# Shaping a nanobody interface on an RNA exonuclease 4-like protein

The target is an RNA exonuclease 4-like protein from the sea squirt Ciona intestinalis, possibly a single domain of it.

Target sequence: MVYALDCEMVECLYSINSLARCSVVDYWGSVVLDLYVKQTSEVTDYRTKYSGIQPKHVMSDESISFKQAQSQVLNLLKNKIVIGHSLFFDTRALKINLPTEQTVDISKLSLVMEKMNNLGYRTEHTFSLKKLARHLLNRKIQTHTHCSVEDATATMDIFKSVSDSWFTENQPLFKDYLSGAYFDDRYWPPHVDNNP

Starting nanobody: QVQLVESGGGLVQAGGSLRLSCAASRRGAIIYAMAWFRQAPGKEREFVAKIWLEVDFTTYGDSVKGRFTISRDKGKNTVYLQMDSLKPEDTAVYYCAAGARTRGGGYYGYYAYWGQGTQVTVSS

This is the structural model for those sequences.
């Protein structure tokens, strides 16, 4: 199973990047988890313009403790391929470690970099998720604030644009783990109702 | 779109139990979470319980934690709220709500779909 992970952070009195939201989507774009996290110390900057986090999100009865969020995400991601963009910041906010063989960081993935280079874009460091989505998916994201569901969805879709090549290059390592599941469209109906 | 139908409400004495059900039907949408809310006369709607359907992760409002249990029927979009050790303060209309996503990638990060509600009355 392949999951995409993205997080949003706020600034607290004792933590510059305190986890406030964590979202996980599957290979088909379904939302598996979208968790708001209670803060244990005073929030000094919600960074709402960038994070999308408002006081109501983290003060609501629906929000959960950091330990609950961490535990649920760790349990979900166990023995899974985890896709992210600049994934280090997400795993640091969650205070977890994922084995490198379990992770794919599309900000560093050579297959993604090659696609950007073929379009004439170069960078000395990494391409932003916004830039990757714009050029590889023809999709504008983060138009107002960041949303970890939107960002995780874009991250997954960018991975899917190179996933055939990626699985070919990594098939001996992951073939039994990944065989069949990432191309099975069994969850979505072939005809979608236009009036939700 | 998603349609939600609650059932199982009624009158019960304090200390008693009830089990609510919420049956969901859908067309072109994937339900990823279902929740229960309640509203007593003159009060704001209060969160009761939520379940994330892919992983069966459950959370509860502070006022009901330890007394109420949310669960679901595997293979169906039906959730249950088992309410034990009921108190008069639990008297309210209970609403089922769903978060859903369409195939086109639309995300409804709040509860876009709500049932009509079912009355629970707990007598002293």
């Amino acid at each position: 199973m392949v999951y995409a992970l993205d997080c949003e952070m706020v600034e607290c009195l004792y933590s510059i990047n305190s986890l406030a939201r964590c979202s996980v989507v599957d290979y088909w774009g379904s939302v598996v988890l979208d968790l708001y996290v209670k803060q244990t110390s005073e929030v000094t900057d919600y960074r709402t313009k960038y994070s999308g986090i408002q006081p109501k999100h983290v003060m609501s009865d629906e929000s959960i403790s950091f330990k609950q969020a961490q535990s649920q995400v760790l349990n979900l991601l166990k023995n899974k391929i985890v896709i992210g963009h600049s994934l280090f910041f997400d795993t640091r906010a969650l205070k977890i470690n994922l084995p490198t063989e379990q992770t794919v960081d599309i900000s560093k993935l050579s297959l993604v970099m090659e696609k950007m280079n073929n379009l004439g874009y170069r960078t000395e460091h990494t391409f932003s998720l916004k830039k990757l989505a714009r050029h590889l998916l023809n999709r504008k994201i983060q138009t107002h604030t960041h949303c970890s569901v939107e960002d995780a969805t874009a991250t997954m879709d960018i991975f899917k644009s190179v996933s055939d090549s990626w699985f070919t290059e990594n098939q001996p390592l992951f073939k039994d783990y990944l065989s069949g599941a990432y191309f099975d469209d069994r969850y979505w109906p072939p005809h979608v109702d236009n009036n939700p | 779109q998603v349609q939600l139908v609650e059932s199982g409400g009624g009158l019960v004495q304090a200390g008693g139990s009830l089990r609510l059900s919420c049956a969901a039907s859908r067309r072109g949408a994937i339900i990823y979470a279902m929740a229960w809310f309640r509203q007593a006369p003159g009060k704001e709607r209060e969160f009761v319980a939520k379940i994330w359907l892919e992983v069966d992760f459950t959370t509860y409002g502070d006022s009901v934690k330890g007394r109420f249990t949310i669960s679901r029927d595997k293979g169906k979009n039906t959730v249950y709220l088992q309410m034990d050790s009921l108190k008069p303060e639990d008297t309210a209309v209970y609403y089922c709500a769903a978060g859903a996503r369409t195939r086109g990638g639309g995300y409804y990060g709040y509860y876009a779909y709500w049932g009509q509600g079912t009355q629970v009355t707990v007598s002293s």

The site centres on a target strand, Val32 to Leu35, with Val31 just before it. Around it lie the acidic Asp61 and Glu62, helices bearing Gln72, Val149 and Thr153, and a tail containing Trp188. The binder meets this surface with its three variable loops (CDR1 to CDR3) and part of its framework. Numbering is sequential along each chain, not by an antibody scheme.

Every structure and effect on binding here is a computed estimate, presumably reasonable but never measured. Each design mutates the baseline, the best binder so far, which begins as the starting nanobody.

## CDR3 and the surface around target Val31

Trp52→Leu + Arg101→Gln + Thr102→Met is predicted to diminish binding sharply. In the baseline, Trp52 of CDR2 covers target Leu33 to Leu35, while Arg101 of CDR3 hydrogen-bonds to target Thr153 and the Gly29 backbone. Binder Thr102 has no steady partner. Shorter side chains at 52 and 101 plausibly lose coverage and reach, but the mutant cannot be placed reliably enough to tell.

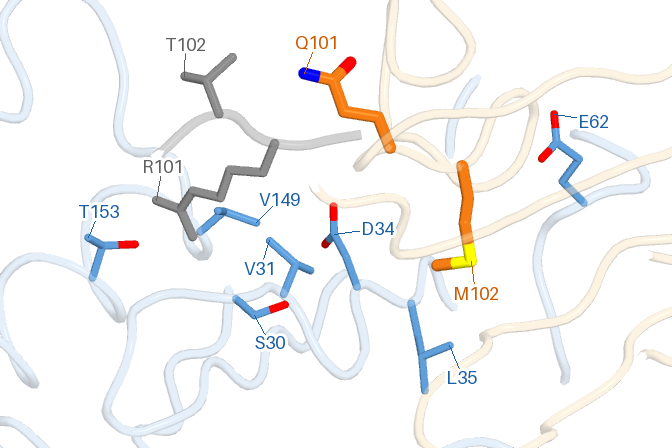
Arg101→Gln and Thr102→Met are laid onto the baseline pose near target Val31 and Thr153, with old side chains gray, new ones orange and target residues blue. Here and below, any dashes link polar atoms that lie close in one sampled model; the discussion ignores those that don't recur across predictions.

Ile30→Trp + Arg101→His + Tyr107→Phe is predicted to destabilize the complex. In CDR1, position 30 loses its hold on target Tyr187 and Trp188. Binder His101 rests against target Val31 and Val149 without arginine's hydrogen bonds, and Phe107 lacks the hydroxyl that could bond to target Asp34. Any of these losses may contribute.

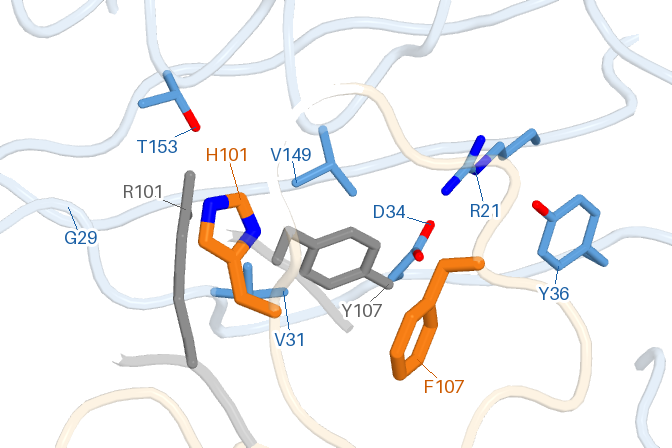
Arg101→His and Tyr107→Phe are shown with target Gly29, Val31, Asp34 and Thr153.

On its own, Tyr108→Phe is predicted to diminish binding. This CDR3 tyrosine has no steady contact, whereas the phenylalanine meets target Tyr36, Lys56 and His57. However, the pose moves and binder Arg101 stops packing against target Gly29, so the new contacts may come at a cost elsewhere.

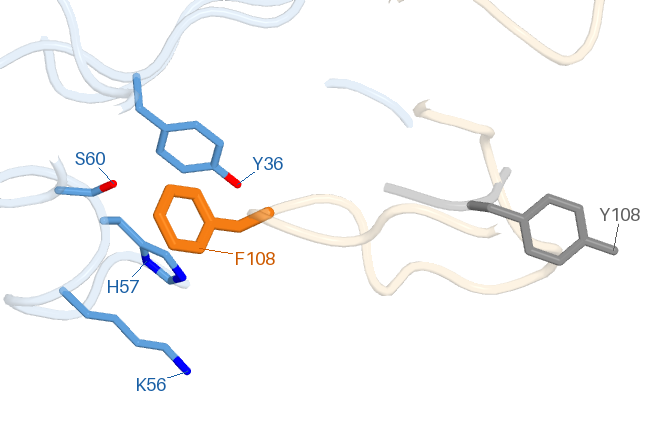
Tyr108→Phe is shown near target Tyr36, Lys56 and His57, with the old binder laid onto the new pose.

Thr102→Val + Gly106→Asn + Gly109→Asp, all in CDR3, is predicted to boost binding and becomes the baseline. None of the old residues engages the target steadily, nor do Val102 and Asn106. Binder Asp109, however, hydrogen-bonds to target Tyr36 and His57, suitable donors for a carboxylate. These bonds may help, as may stiffening the loop by replacing glycines, but no mutation is tested alone.

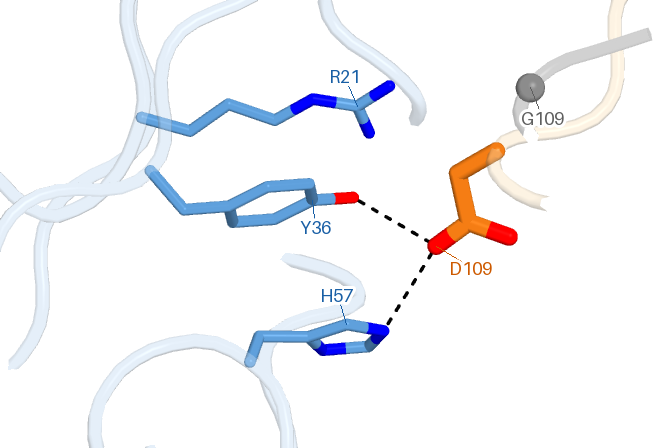
Gly109→Asp is shown with target Arg21, Tyr36 and His57.

## CDR1 and its neighbouring loops

A large drop in binding is predicted for Arg27→Pro + Gly28→Lys + Phe57→Leu. CDR1 loses a light touch from Arg27 and a backbone hydrogen bond from Gly28, both with target Asn195. In CDR2, Leu57 keeps target Leu35 and Gln72 but misses Ile64, suggesting that it fills this largely hydrophobic patch less well than a ring.

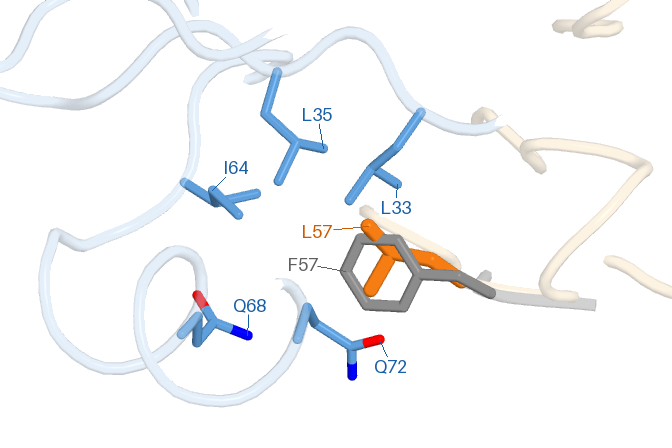
Phe57→Leu is shown among target Leu35, Ile64 and Gln72.

Arg26→Asn + Ala29→Trp + Arg101→Val is predicted to destabilize the complex severely. Binder Arg26 only grazes the target's tail, Ala29 has no steady partner, and neither replacement finds one. The clearest loss is at binder position 101, where short, nonpolar valine cannot hydrogen-bond to target Gly29 or Thr153.

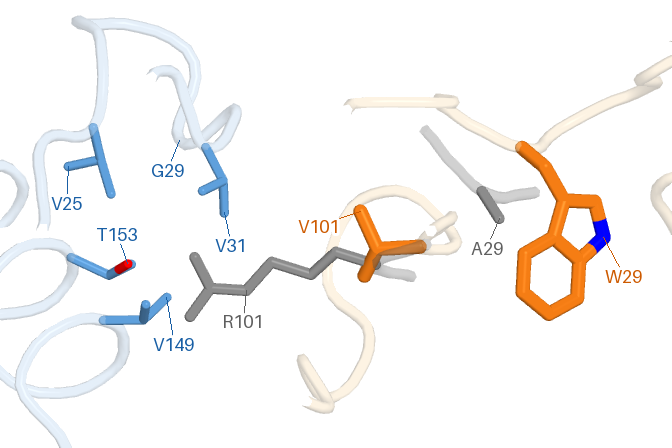
Arg101→Val and Ala29→Trp are shown with target Gly29, Val31 and Thr153.

With Arg26→Phe + Arg101→Pro + Tyr107→Phe, binding is predicted to diminish. Binder Phe26 has no steady contact, and Pro101 gives up arginine's hydrogen bonds, merely brushing target Val31. Binder Phe107 leaves target Asp34, lying against Cys147, Val149 and Glu150 while its backbone bonds to Arg21. These gains apparently fail to cover the losses.

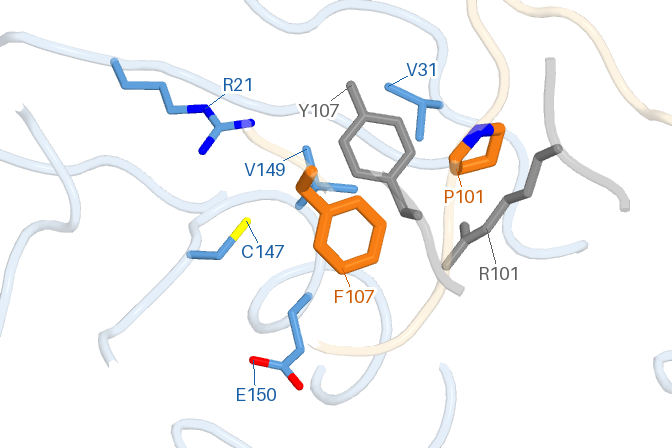
Tyr107→Phe and Arg101→Pro are shown near target Arg21, Val31 and Val149, with the old binder laid onto the new pose.

## CDR2, CDR3 and the central strand

Glu54→Ile is predicted to destabilize the complex. This CDR2 glutamate lies against target Val32, close to the like charge of target Asp26. Isoleucine keeps the packing and removes the charge, but offers that aspartate no polar partner. The pose also shifts, separating binder Tyr107 from target Val31 and Asp34. Removing the repulsion is apparently not enough.

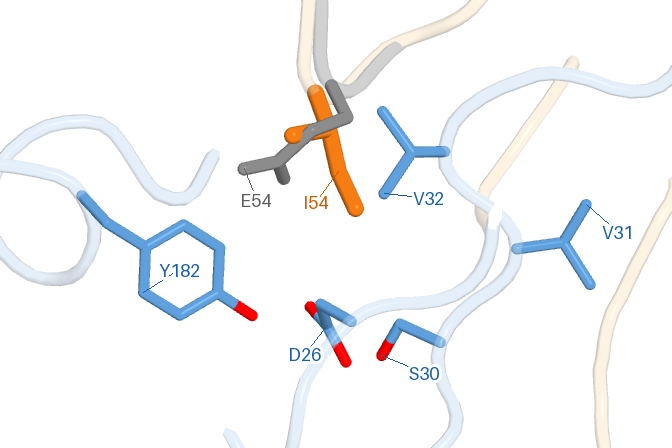
Glu54→Ile is shown beside target Asp26 and Val32.

Arg26→Met + Arg101→Lys + Arg103→Asn is predicted to diminish binding greatly. No dependable pose emerges. In the baseline, these arginines respectively graze the target's tail, bond to its Gly29 and Thr153, and lie against its Trp188. Lysine preserves the charge at 101 but lacks arginine's broad hydrogen-bonding group, which is one possible cause among several.

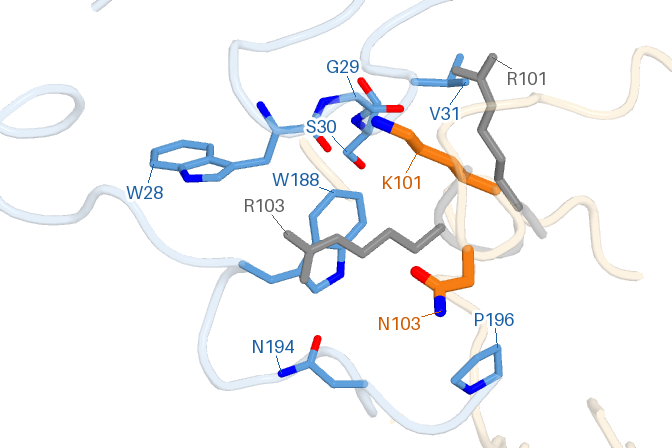
Arg101→Lys and Arg103→Asn are laid onto the baseline pose near target Gly29, Val31 and Trp188.

The complex is predicted to be strongly destabilized by Trp52→Phe + Phe57→Tyr + Gly99→Asp. Its geometry is too uncertain to read. The mutations shrink the ring over the target strand, add a hydroxyl near target Leu35 and Ile64, and put charge at a CDR3 position with no steady contact. Keeping both CDR2 residues aromatic does not protect this combination.

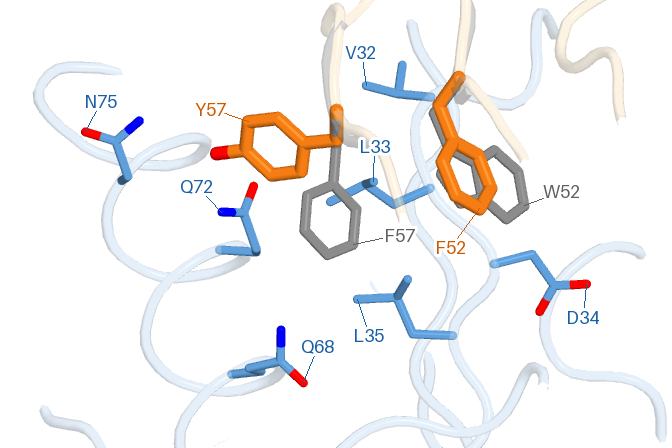
Phe57→Tyr and Trp52→Phe are laid onto the baseline pose near target Leu33, Leu35 and Gln72.

Gly28→Asp + Glu54→Gln + Tyr110→Leu is predicted to stabilize the complex and is carried forward. Binder Gln54 retains target Val32 and now hydrogen-bonds to Asp26. A neutral amide can both relieve repulsion and partner the acid, which isoleucine cannot, although its share of the gain is unknown. Binder Asp28 trades the backbone bond with target Asn195 for a faint touch on Trp188, and position 110 remains unengaged. The shifted pose also loses the bonds from binder Arg101 to target Thr153 and binder Tyr107 to target Asp34.

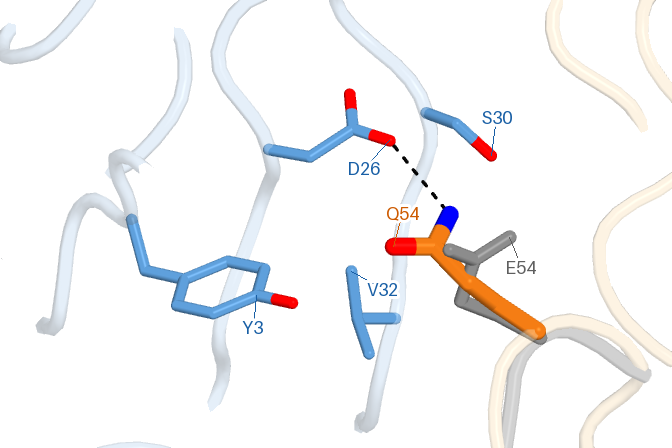
Glu54→Gln is shown with target Tyr3, Asp26 and Val32.

## The rim and the hydrophobic centre

For Arg26→Trp + Tyr32→Lys + Phe57→Lys, binding is predicted to diminish steeply. The mutant has no trustworthy placement. In the baseline, binder Arg26 bonds to the target Asp193 backbone, Tyr32 covers target Val31, and Phe57 nestles among target Leu33, Leu35, Ile64 and Gln72. Charged lysines probably suit these mostly nonpolar surfaces poorly.

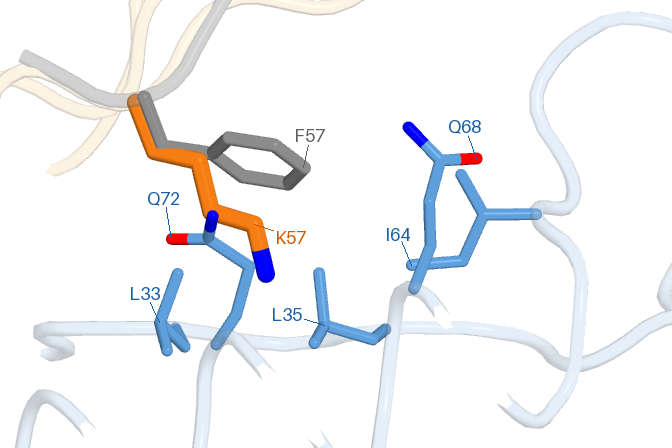
Phe57→Lys is laid onto the baseline pose among target Leu33, Leu35, Ile64 and Gln72.

Arg26→Lys is predicted to leave binding essentially unchanged, and the baseline stays. Lysine preserves the hydrogen bond to the target Asp193 backbone, so either long, basic side chain seems adequate here.

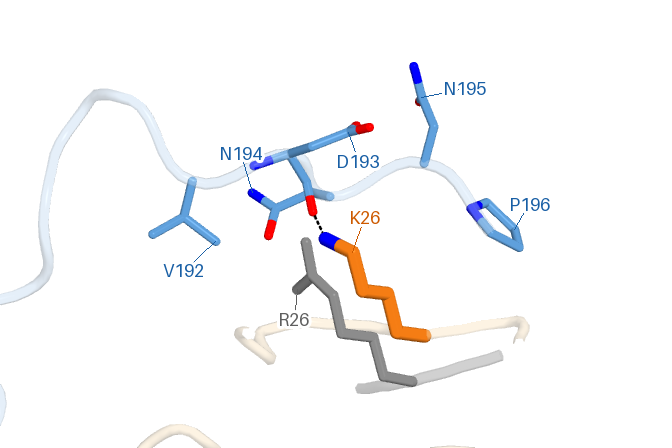
Arg26→Lys is shown beside target residues Val192 to Pro196.

Trp52→Tyr + Gln54→Leu + Val55→Thr, all in CDR2, is predicted to destabilize the complex greatly. Binder Tyr52 still covers the target strand and bonds to its Asp34 backbone. However, Leu54 forfeits the hydrogen bond to target Asp26, and Thr55 only skims target Leu33, which valine packs against. Polarity seems misplaced, removed beside an acid and added beside a leucine.

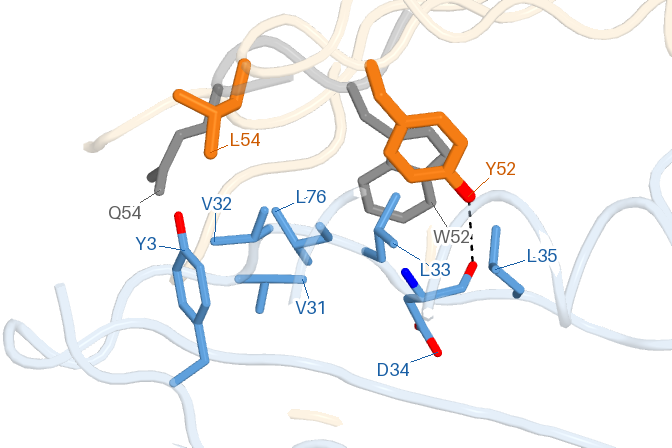
Trp52→Tyr and Gln54→Leu are shown with target residues Val31 to Leu35.

Gly105→Ser is predicted to boost binding and becomes the baseline. Neither residue steadily touches the target, so the effect is presumably indirect, perhaps through restraining CDR3. Elsewhere, binder Arg101 regains its bond to target Thr153, binder Tyr108 meets target Val31, and the binder Asp28 backbone bonds to target Asn194.

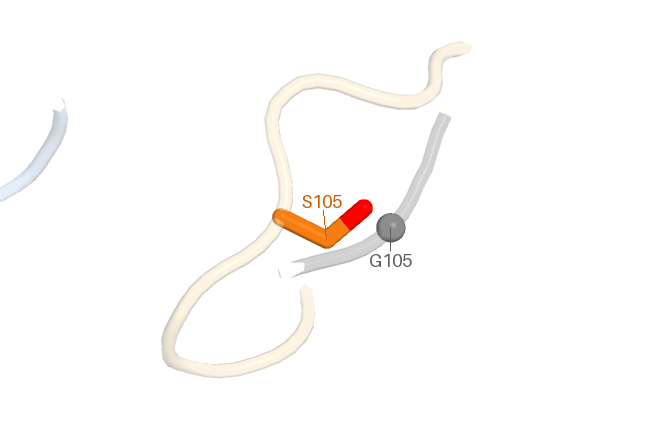
Gly105→Ser is shown with no target residue near enough to draw.

## The whole interface

The best design carries Gly28→Asp + Glu54→Gln + Thr102→Val + Gly105→Ser + Gly106→Asn + Gly109→Asp + Tyr110→Leu. It is predicted to bind far better than the start, with a confidently modelled interface.

Final nanobody: QVQLVESGGGLVQAGGSLRLSCAASRRDAIIYAMAWFRQAPGKEREFVAKIWLQVDFTTYGDSVKGRFTISRDKGKNTVYLQMDSLKPEDTAVYYCAAGARVRGSNYYDLYAYWGQGTQVTVSS

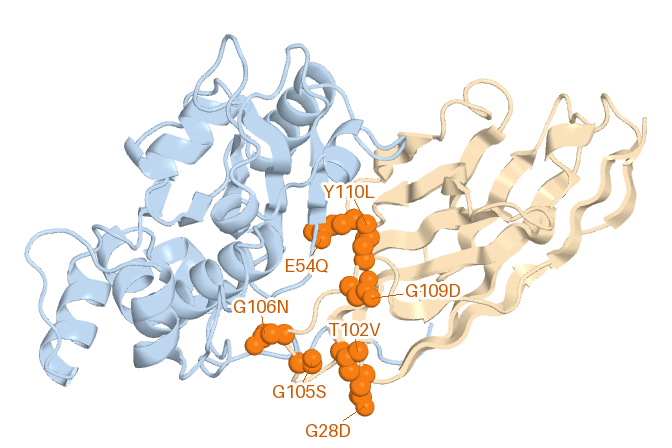
The final complex shows the target in pale blue, the binder in pale orange and side chains that differ from the start as orange spheres.

The predictions favor a hydrophobic CDR2, with binder Trp52, Val55 and Phe57 covering target Leu33, Leu35 and Ile64, and Arg101 reaching target Gly29 and Thr153. Every replacement of these binder residues fares worse, though always alongside other mutations. Binder Ile30 rests on the target's tail and Tyr32 on target Val31, while Lys50 and Tyr111, both untested, pair with target Glu62.

The predictions also favor a CDR3 tyrosine beside target Asp34, supplied by Tyr107 at the start and Tyr108 in the final model. Serine is preferred to glycine at binder position 105, and either arginine or lysine serves at 26. Gln54 and Asp109 belong to improved designs, but their hydrogen bonds are absent from the final model, so those explanations remain tentative.

The changes the predictions argue against are smaller or charged side chains on the hydrophobic centre, shortening Arg101, a purely nonpolar residue at binder position 54, and stripping the hydroxyl from Tyr107 or Tyr108.